Mutational analysis of a nanobody designed against a DUF4357 protein

Target, a DUF4357 domain-containing protein from Alphaproteobacteria (possibly a single domain of it): MSKKDWFVMRPQKAQAYGRPEADGFLVHKGSTAMRDGSPSVKRDREERDRLVRQGILVPDSDPDLYRFSCDHLFSSSSAAGGVIRDGNCSGPQSWRRPSDNKTLKDASE

Starting nanobody: QVQLVEYGGGSVQAGGYLRLSCVASGSISSINLMGWYRQAPGKERELVASIFNDGDTNYADSVKGRFTISRDNAKNTVYLQMNSLKPEDTAVYYCAAYLFGTDFFEYWGQGTQVTVSS

Residues are numbered sequentially along each chain, not by an antibody scheme. The site on the target consisted of loop residues, apart from Y17 in a strand. The nanobody's CDR3 reached target K3, W6, R10, Y17, H28 and P98, while CDR1, CDR2 and the framework met target K4 and the segment from P98 to N101. All structures, and every gain, loss or neutral effect described here, were computed rather than measured. Each mutant was made from, and compared with, the best design so far, called the template. Mutations always refer to the nanobody.

1. F104G/E106Y changed two CDR3 residues: F104 lay against target W6, Y17 and H28, and E106 formed a salt bridge with target R10. The mutant ranked far lower and could not be placed reliably on the target. Losing an aromatic contact and a charge pair together was a likely cause.

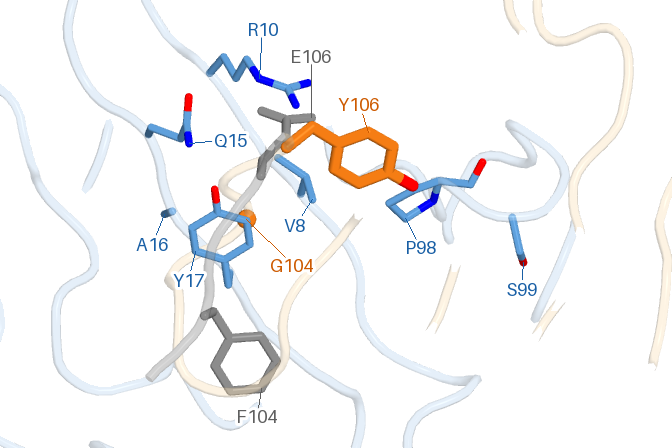
F104G and E106Y overlaid on the template's pose near target R10, Q15 and Y17, with old side chains in gray, new ones in orange and target residues in blue. Throughout, dashed lines are the polar contacts of just the one model drawn; only those that persist from model to model count as bonds in the text.

2. L33Y/E106D enlarged the CDR1 leucine that rested on target P98 and S99 and shortened the acid paired with target R10. Predicted binding was sharply reduced, with no dependable model of the complex. Tyrosine may have fitted poorly against the loop, and aspartate, although still negative, may have fallen short of the arginine.

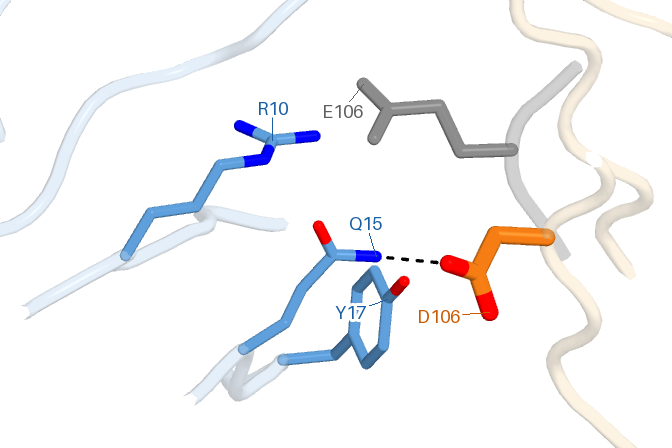
E106D beside target R10, Q15 and Y17.

3. Y98D/F104L replaced the CDR3 rings that touched target P98 and the target W6/Y17/H28 patch, respectively. The predicted effect was strongly negative, and the binding mode became uncertain. Aromatic rings stack well on proline and on other rings, an interaction that neither aspartate nor leucine would reproduce.

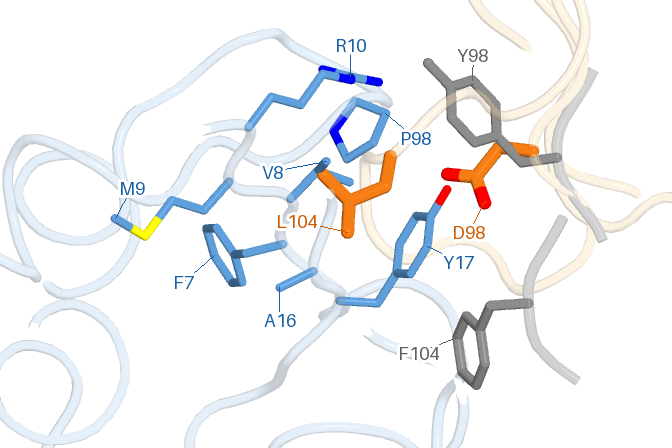
Y98D and F104L overlaid on the template's pose near target R10, Y17 and P98.

4. F52P/Y98W altered F52 in CDR2, which contacted target K4 and S99, together with the tyrosine on target P98. The pair was predicted to destabilize the complex severely, and no trustworthy arrangement emerged. Proline could have distorted CDR2, while tryptophan may have been the wrong shape for the tyrosine's place.

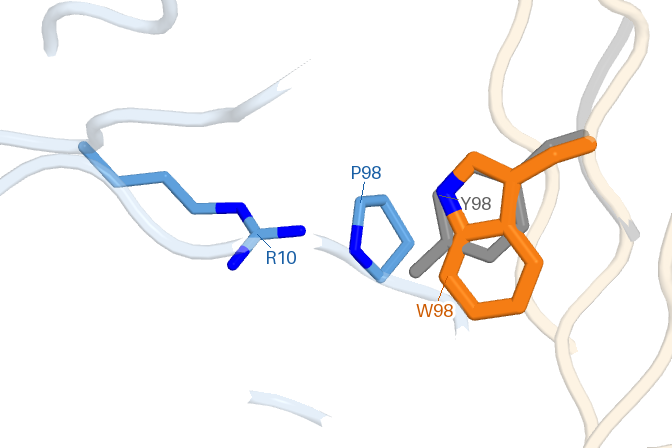
Y98W beside target R10 and P98.

5. I28T/F52Y changed a CDR1 residue with no persistent target contact and added a hydroxyl to the ring against target K4 and S99. This mutant ranked lower. T28 remained out of contact, while Y52 kept both neighbors and gained a hydrogen bond to target S99. These contacts did not explain the decline.

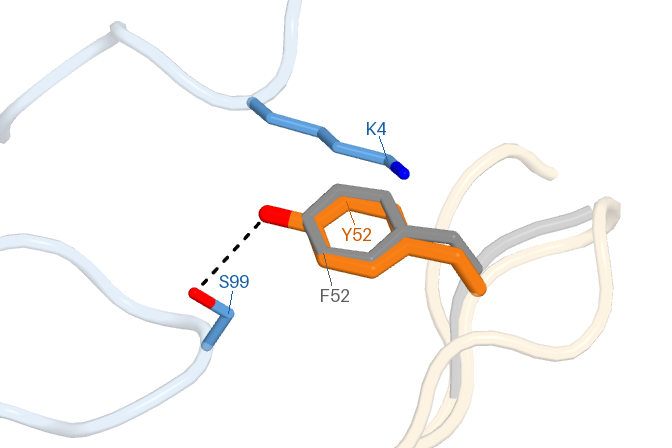
F52Y with target K4 and S99.

6. I28T/M34S made two CDR1 residues smaller and more polar, neither of which touched the target consistently. Predicted binding was essentially unchanged, and the template was retained. The new side chains also made no lasting contact. This suggested that F52Y, rather than the shared I28T, had been the liability in mutant 5.

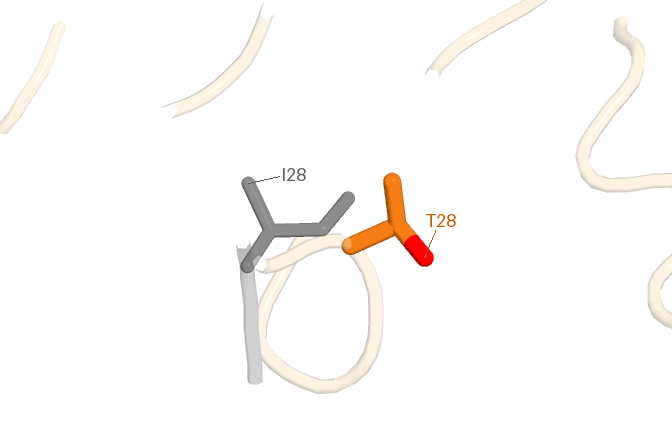
I28T, with no target residue near enough to be drawn.

7. Y98L/F104S substituted leucine for the tyrosine on target P98, and serine for the phenylalanine on target W6, Y17 and H28. Predicted binding fell steeply, leaving the nanobody's position unresolved. Serine could cover little of the aromatic patch, and leucine probably lacked the flat face that suited the proline.

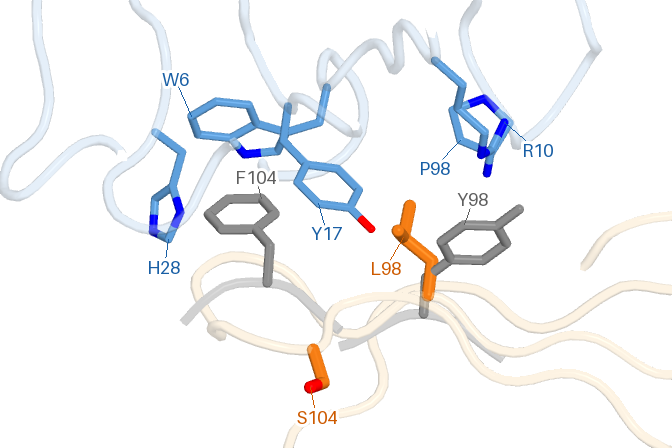
Y98L and F104S overlaid on the template's pose near target W6, Y17, H28 and P98.

8. S50G/F52G removed two CDR2 side chains. S50 had touched target S99 and hydrogen-bonded to its backbone, and F52 had lain against target K4 and S99. The mutant ranked far below the template and gave no credible complex. The glycines presumably left target S99 poorly supported and may also have loosened CDR2.

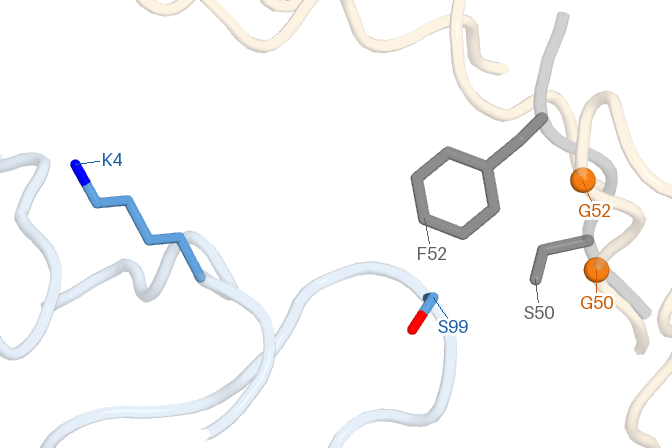
S50G and F52G near target K4 and S99.

9. L33I/F52Y modified the leucine on target P98 and S99 and the phenylalanine on target K4 and S99. The predicted effect was negative and large, and the docking was unreliable. Because F52Y had still allowed a defined interface in mutant 5, isoleucine, which branches closer to the backbone than leucine, probably added to the damage.

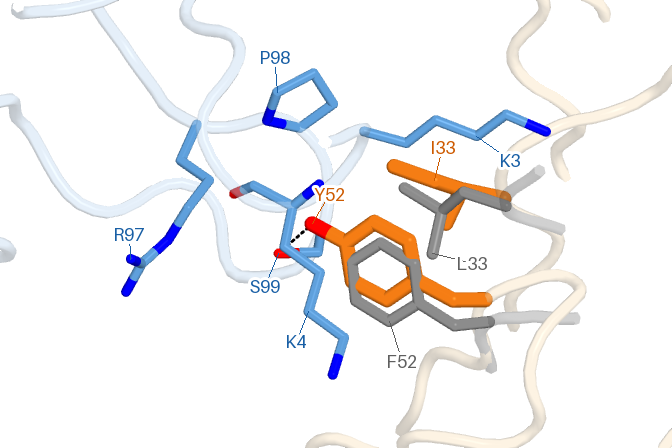
F52Y and L33I near target K4, P98 and S99.

10. F52E/Y98M exchanged the ring against target K4 and S99 for an acid, and the ring on target P98 for methionine. A major destabilization was predicted, with no well-defined binding mode. Glutamate might in principle pair with the lysine, but nanobody D54 and D56 already did so, and any added attraction apparently failed to offset the lost rings.

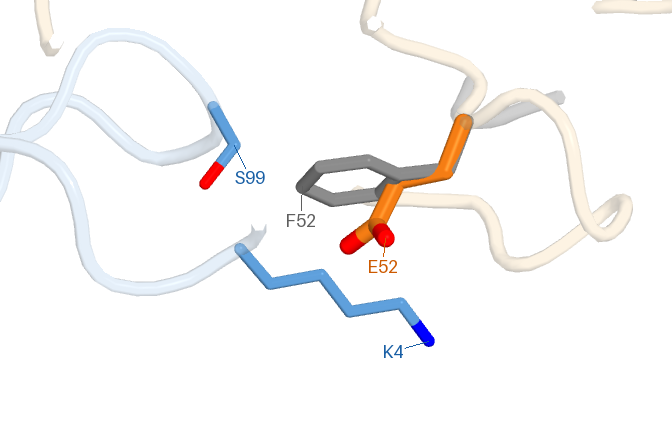
F52E overlaid on the template's pose near target K4 and S99.

11. N32D/F100I changed a CDR1 asparagine that only grazed target K3 and a CDR3 phenylalanine that contacted target K3 and W6. Predicted binding was improved, and this mutant became the template. D32 now lay against K3 and formed a salt bridge with it, while I100 kept both contacts and gained a backbone hydrogen bond to K3. Better engagement of this lysine was a plausible reason, although neither mutation was tested alone.

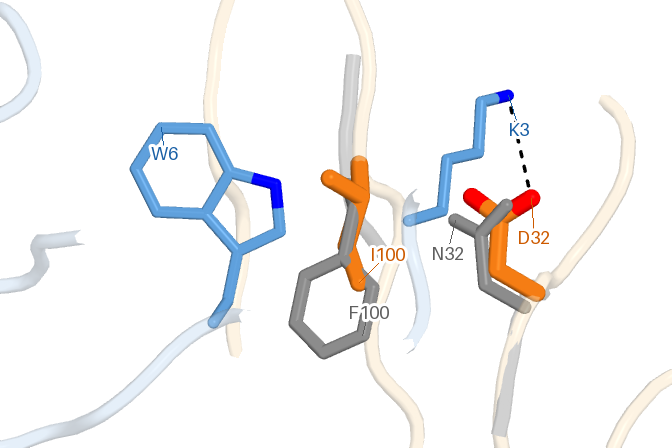
N32D and F100I with target K3 and W6.

12. I100E/E106L placed an acid where isoleucine touched target K3 and W6, and removed the glutamate that, in this template, paired with target R10 and hydrogen-bonded to target Q15 and Y17. The mutant ranked much lower, and its orientation could not be established. Leucine could make none of those polar interactions, and a carboxylate probably suited the tryptophan surface poorly.

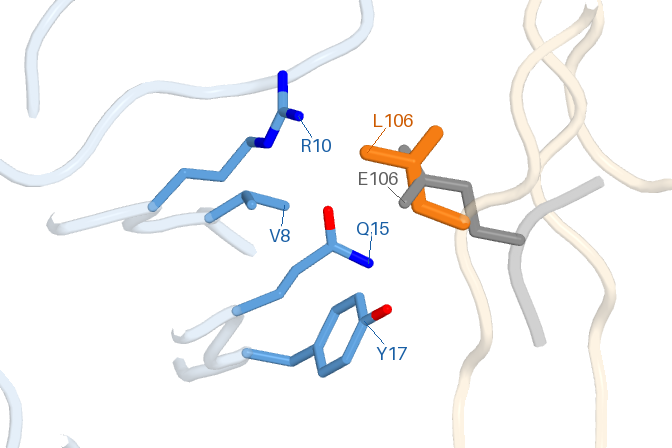
E106L near target R10, Q15 and Y17.

13. I100W/T102D enlarged the residue on target K3 and W6 and added a charge at T102, whose backbone hydrogen-bonded to target H28. The pair was predicted to stabilize the complex and was carried forward, with D32, as the new template. W100 kept the backbone hydrogen bond to K3, and its packing shifted to target W6 and Y17. D102 preserved the bond to H28, while nanobody N58 lost a hydrogen bond to the target S99 backbone. Wider coverage of the aromatic patch may have outweighed that loss, but a contribution from D102 could not be excluded.

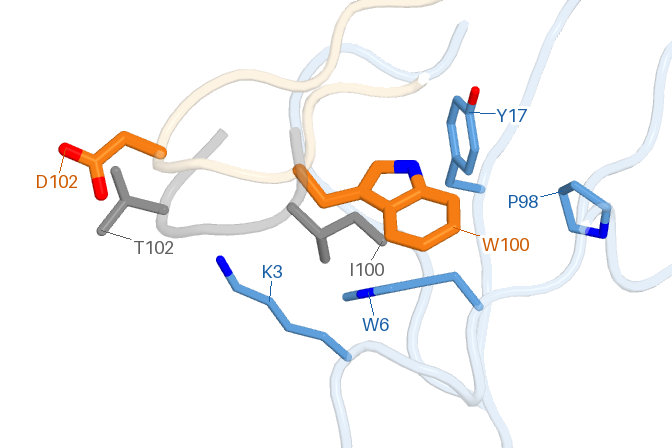
I100W and T102D near target K3, W6 and Y17.

14. D54S/F104W removed a CDR2 acid paired with target K4 and enlarged the ring on target W6, Y17 and H28. Predicted binding was greatly reduced, and no convincing complex was obtained. Serine could not sustain the salt bridge, and a second tryptophan may have crowded a patch already occupied by nanobody W100.

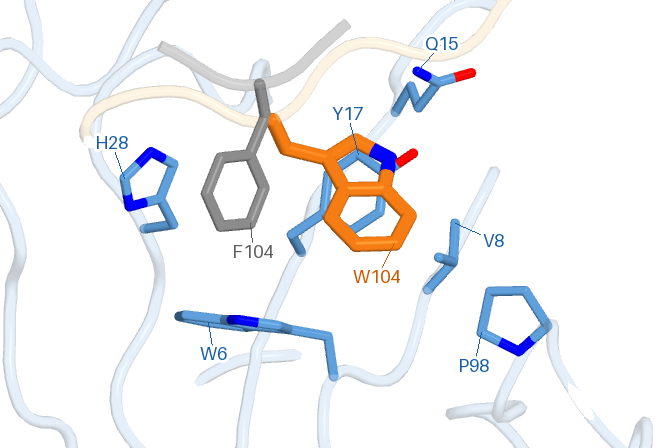
F104W overlaid on the template's pose near target W6, Y17 and H28.

15. Y98L/F104T introduced smaller side chains at the positions contacting target P98 and target W6, Y17 and H28. The predicted effect was strongly negative. L98 still touched the proline, but T104 reached only Y17, and nanobody D102 lost its backbone hydrogen bond to H28. This suggested that F104 both covered the patch and helped hold the neighboring CDR3 backbone in place, though Y98L may have contributed.

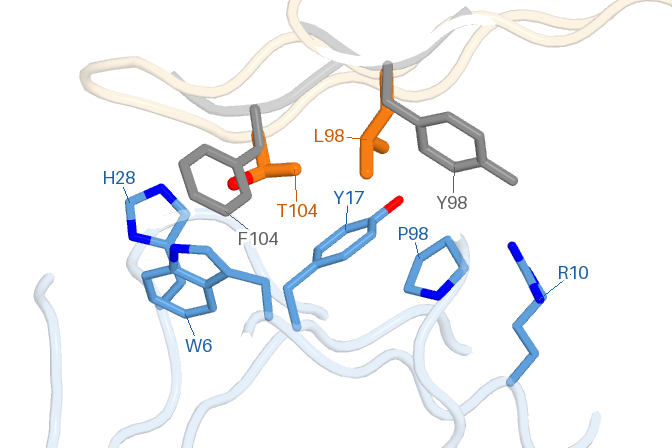
Y98L and F104T with target W6, Y17, H28 and P98.

16. L33I/Y98D changed two residues that both rested on target P98, with L33 also touching target S99. The mutant ranked far lower and had no reliable placement. A differently branched side chain and a charged one probably disrupted the nonpolar surroundings of the proline.

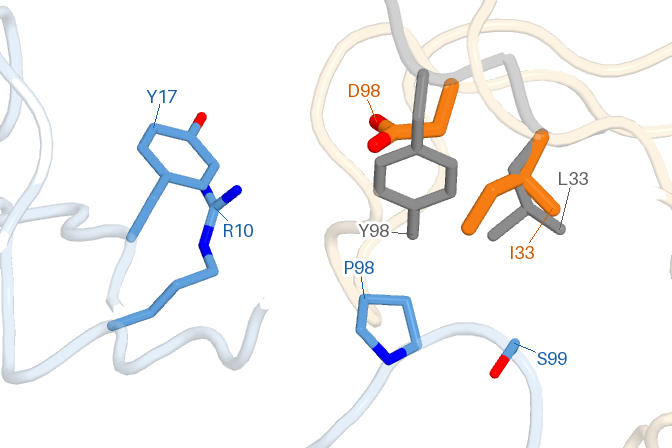
L33I and Y98D near target P98 and S99.

17. Y98M/F104Y put a flexible side chain in place of the ring on target P98 and added a hydroxyl to the ring on target W6, Y17 and H28. A large loss of binding was predicted, and the interface was left undefined. Methionine may have stacked poorly on the proline, or the hydroxyl may have had no room in the patch.

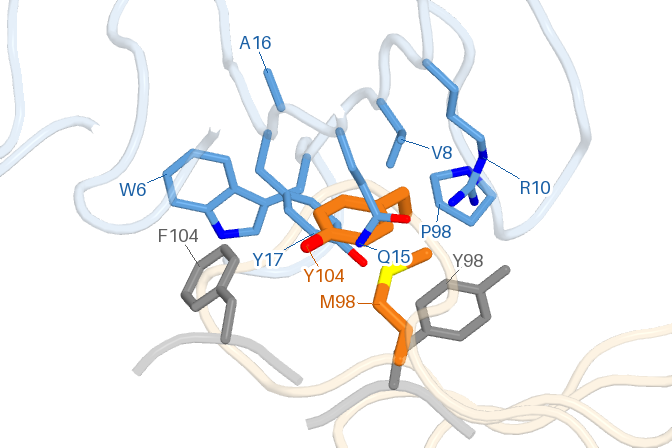
Y98M and F104Y overlaid on the template's pose near target W6, Y17 and P98.

18. L33V/Y98I made β-branched replacements of the leucine on target P98 and S99 and the tyrosine on target P98. They were predicted to destabilize the complex markedly, and the modelled pose was not dependable. Both remained hydrophobic, so reach and shape appeared to matter as well as nonpolar character.

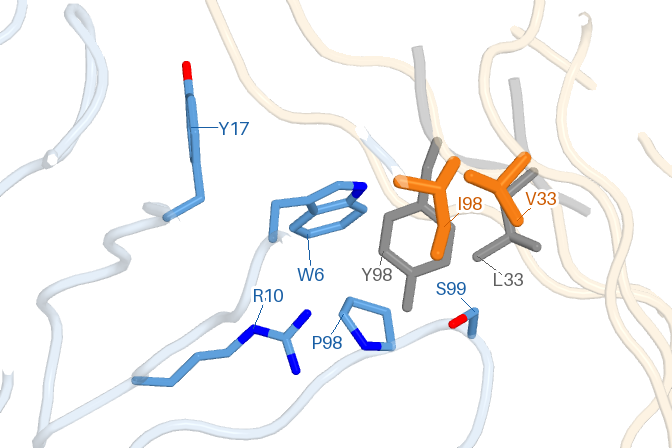
L33V and Y98I near target P98 and S99.

The best design overall was mutant 13, which differed from the start by N32D/F100W/T102D. It ranked far higher than the starting nanobody, and its interface was predicted with moderate confidence.

Final nanobody: QVQLVEYGGGSVQAGGYLRLSCVASGSISSIDLMGWYRQAPGKERELVASIFNDGDTNYADSVKGRFTISRDNAKNTVYLQMNSLKPEDTAVYYCAAYLWGDDFFEYWGQGTQVTVSS

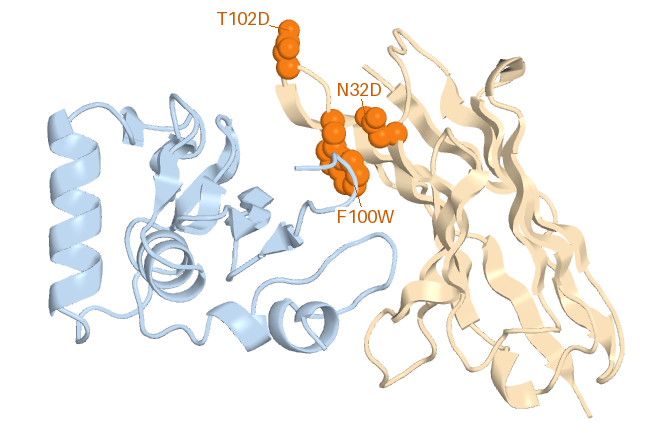
The final complex, with the target in pale blue, the nanobody in pale orange and the side chains that differ from the start as orange spheres.

The predictions favored a binder that met the target's basic residues with acids: D32 for target K3, D54 and D56 for target K4, and E106 for target R10. On the target's aromatic patch, they favored a large nonpolar residue at nanobody position 100, with tryptophan in the best design, and phenylalanine at 104. Nanobody D102 held target H28 through its backbone, so the value of its charge remained unclear. Around target P98 and S99, the preferred nanobody residues were L33, S50, F52 and Y98, supported by Y37, L47 and N58, which were never varied.

The predictions argued against shortening or neutralizing the nanobody's acids, placing an acid at 52, 98 or 100, and assuming that a similar side chain would serve at 33, 52, 98 or 104. Every mutant altered at one of those four positions, or at 106, ranked lower, although the mutations came in pairs and individual costs were uncertain. Both gains came from mutants that left these residues intact and made new contacts with target K3 or Y17.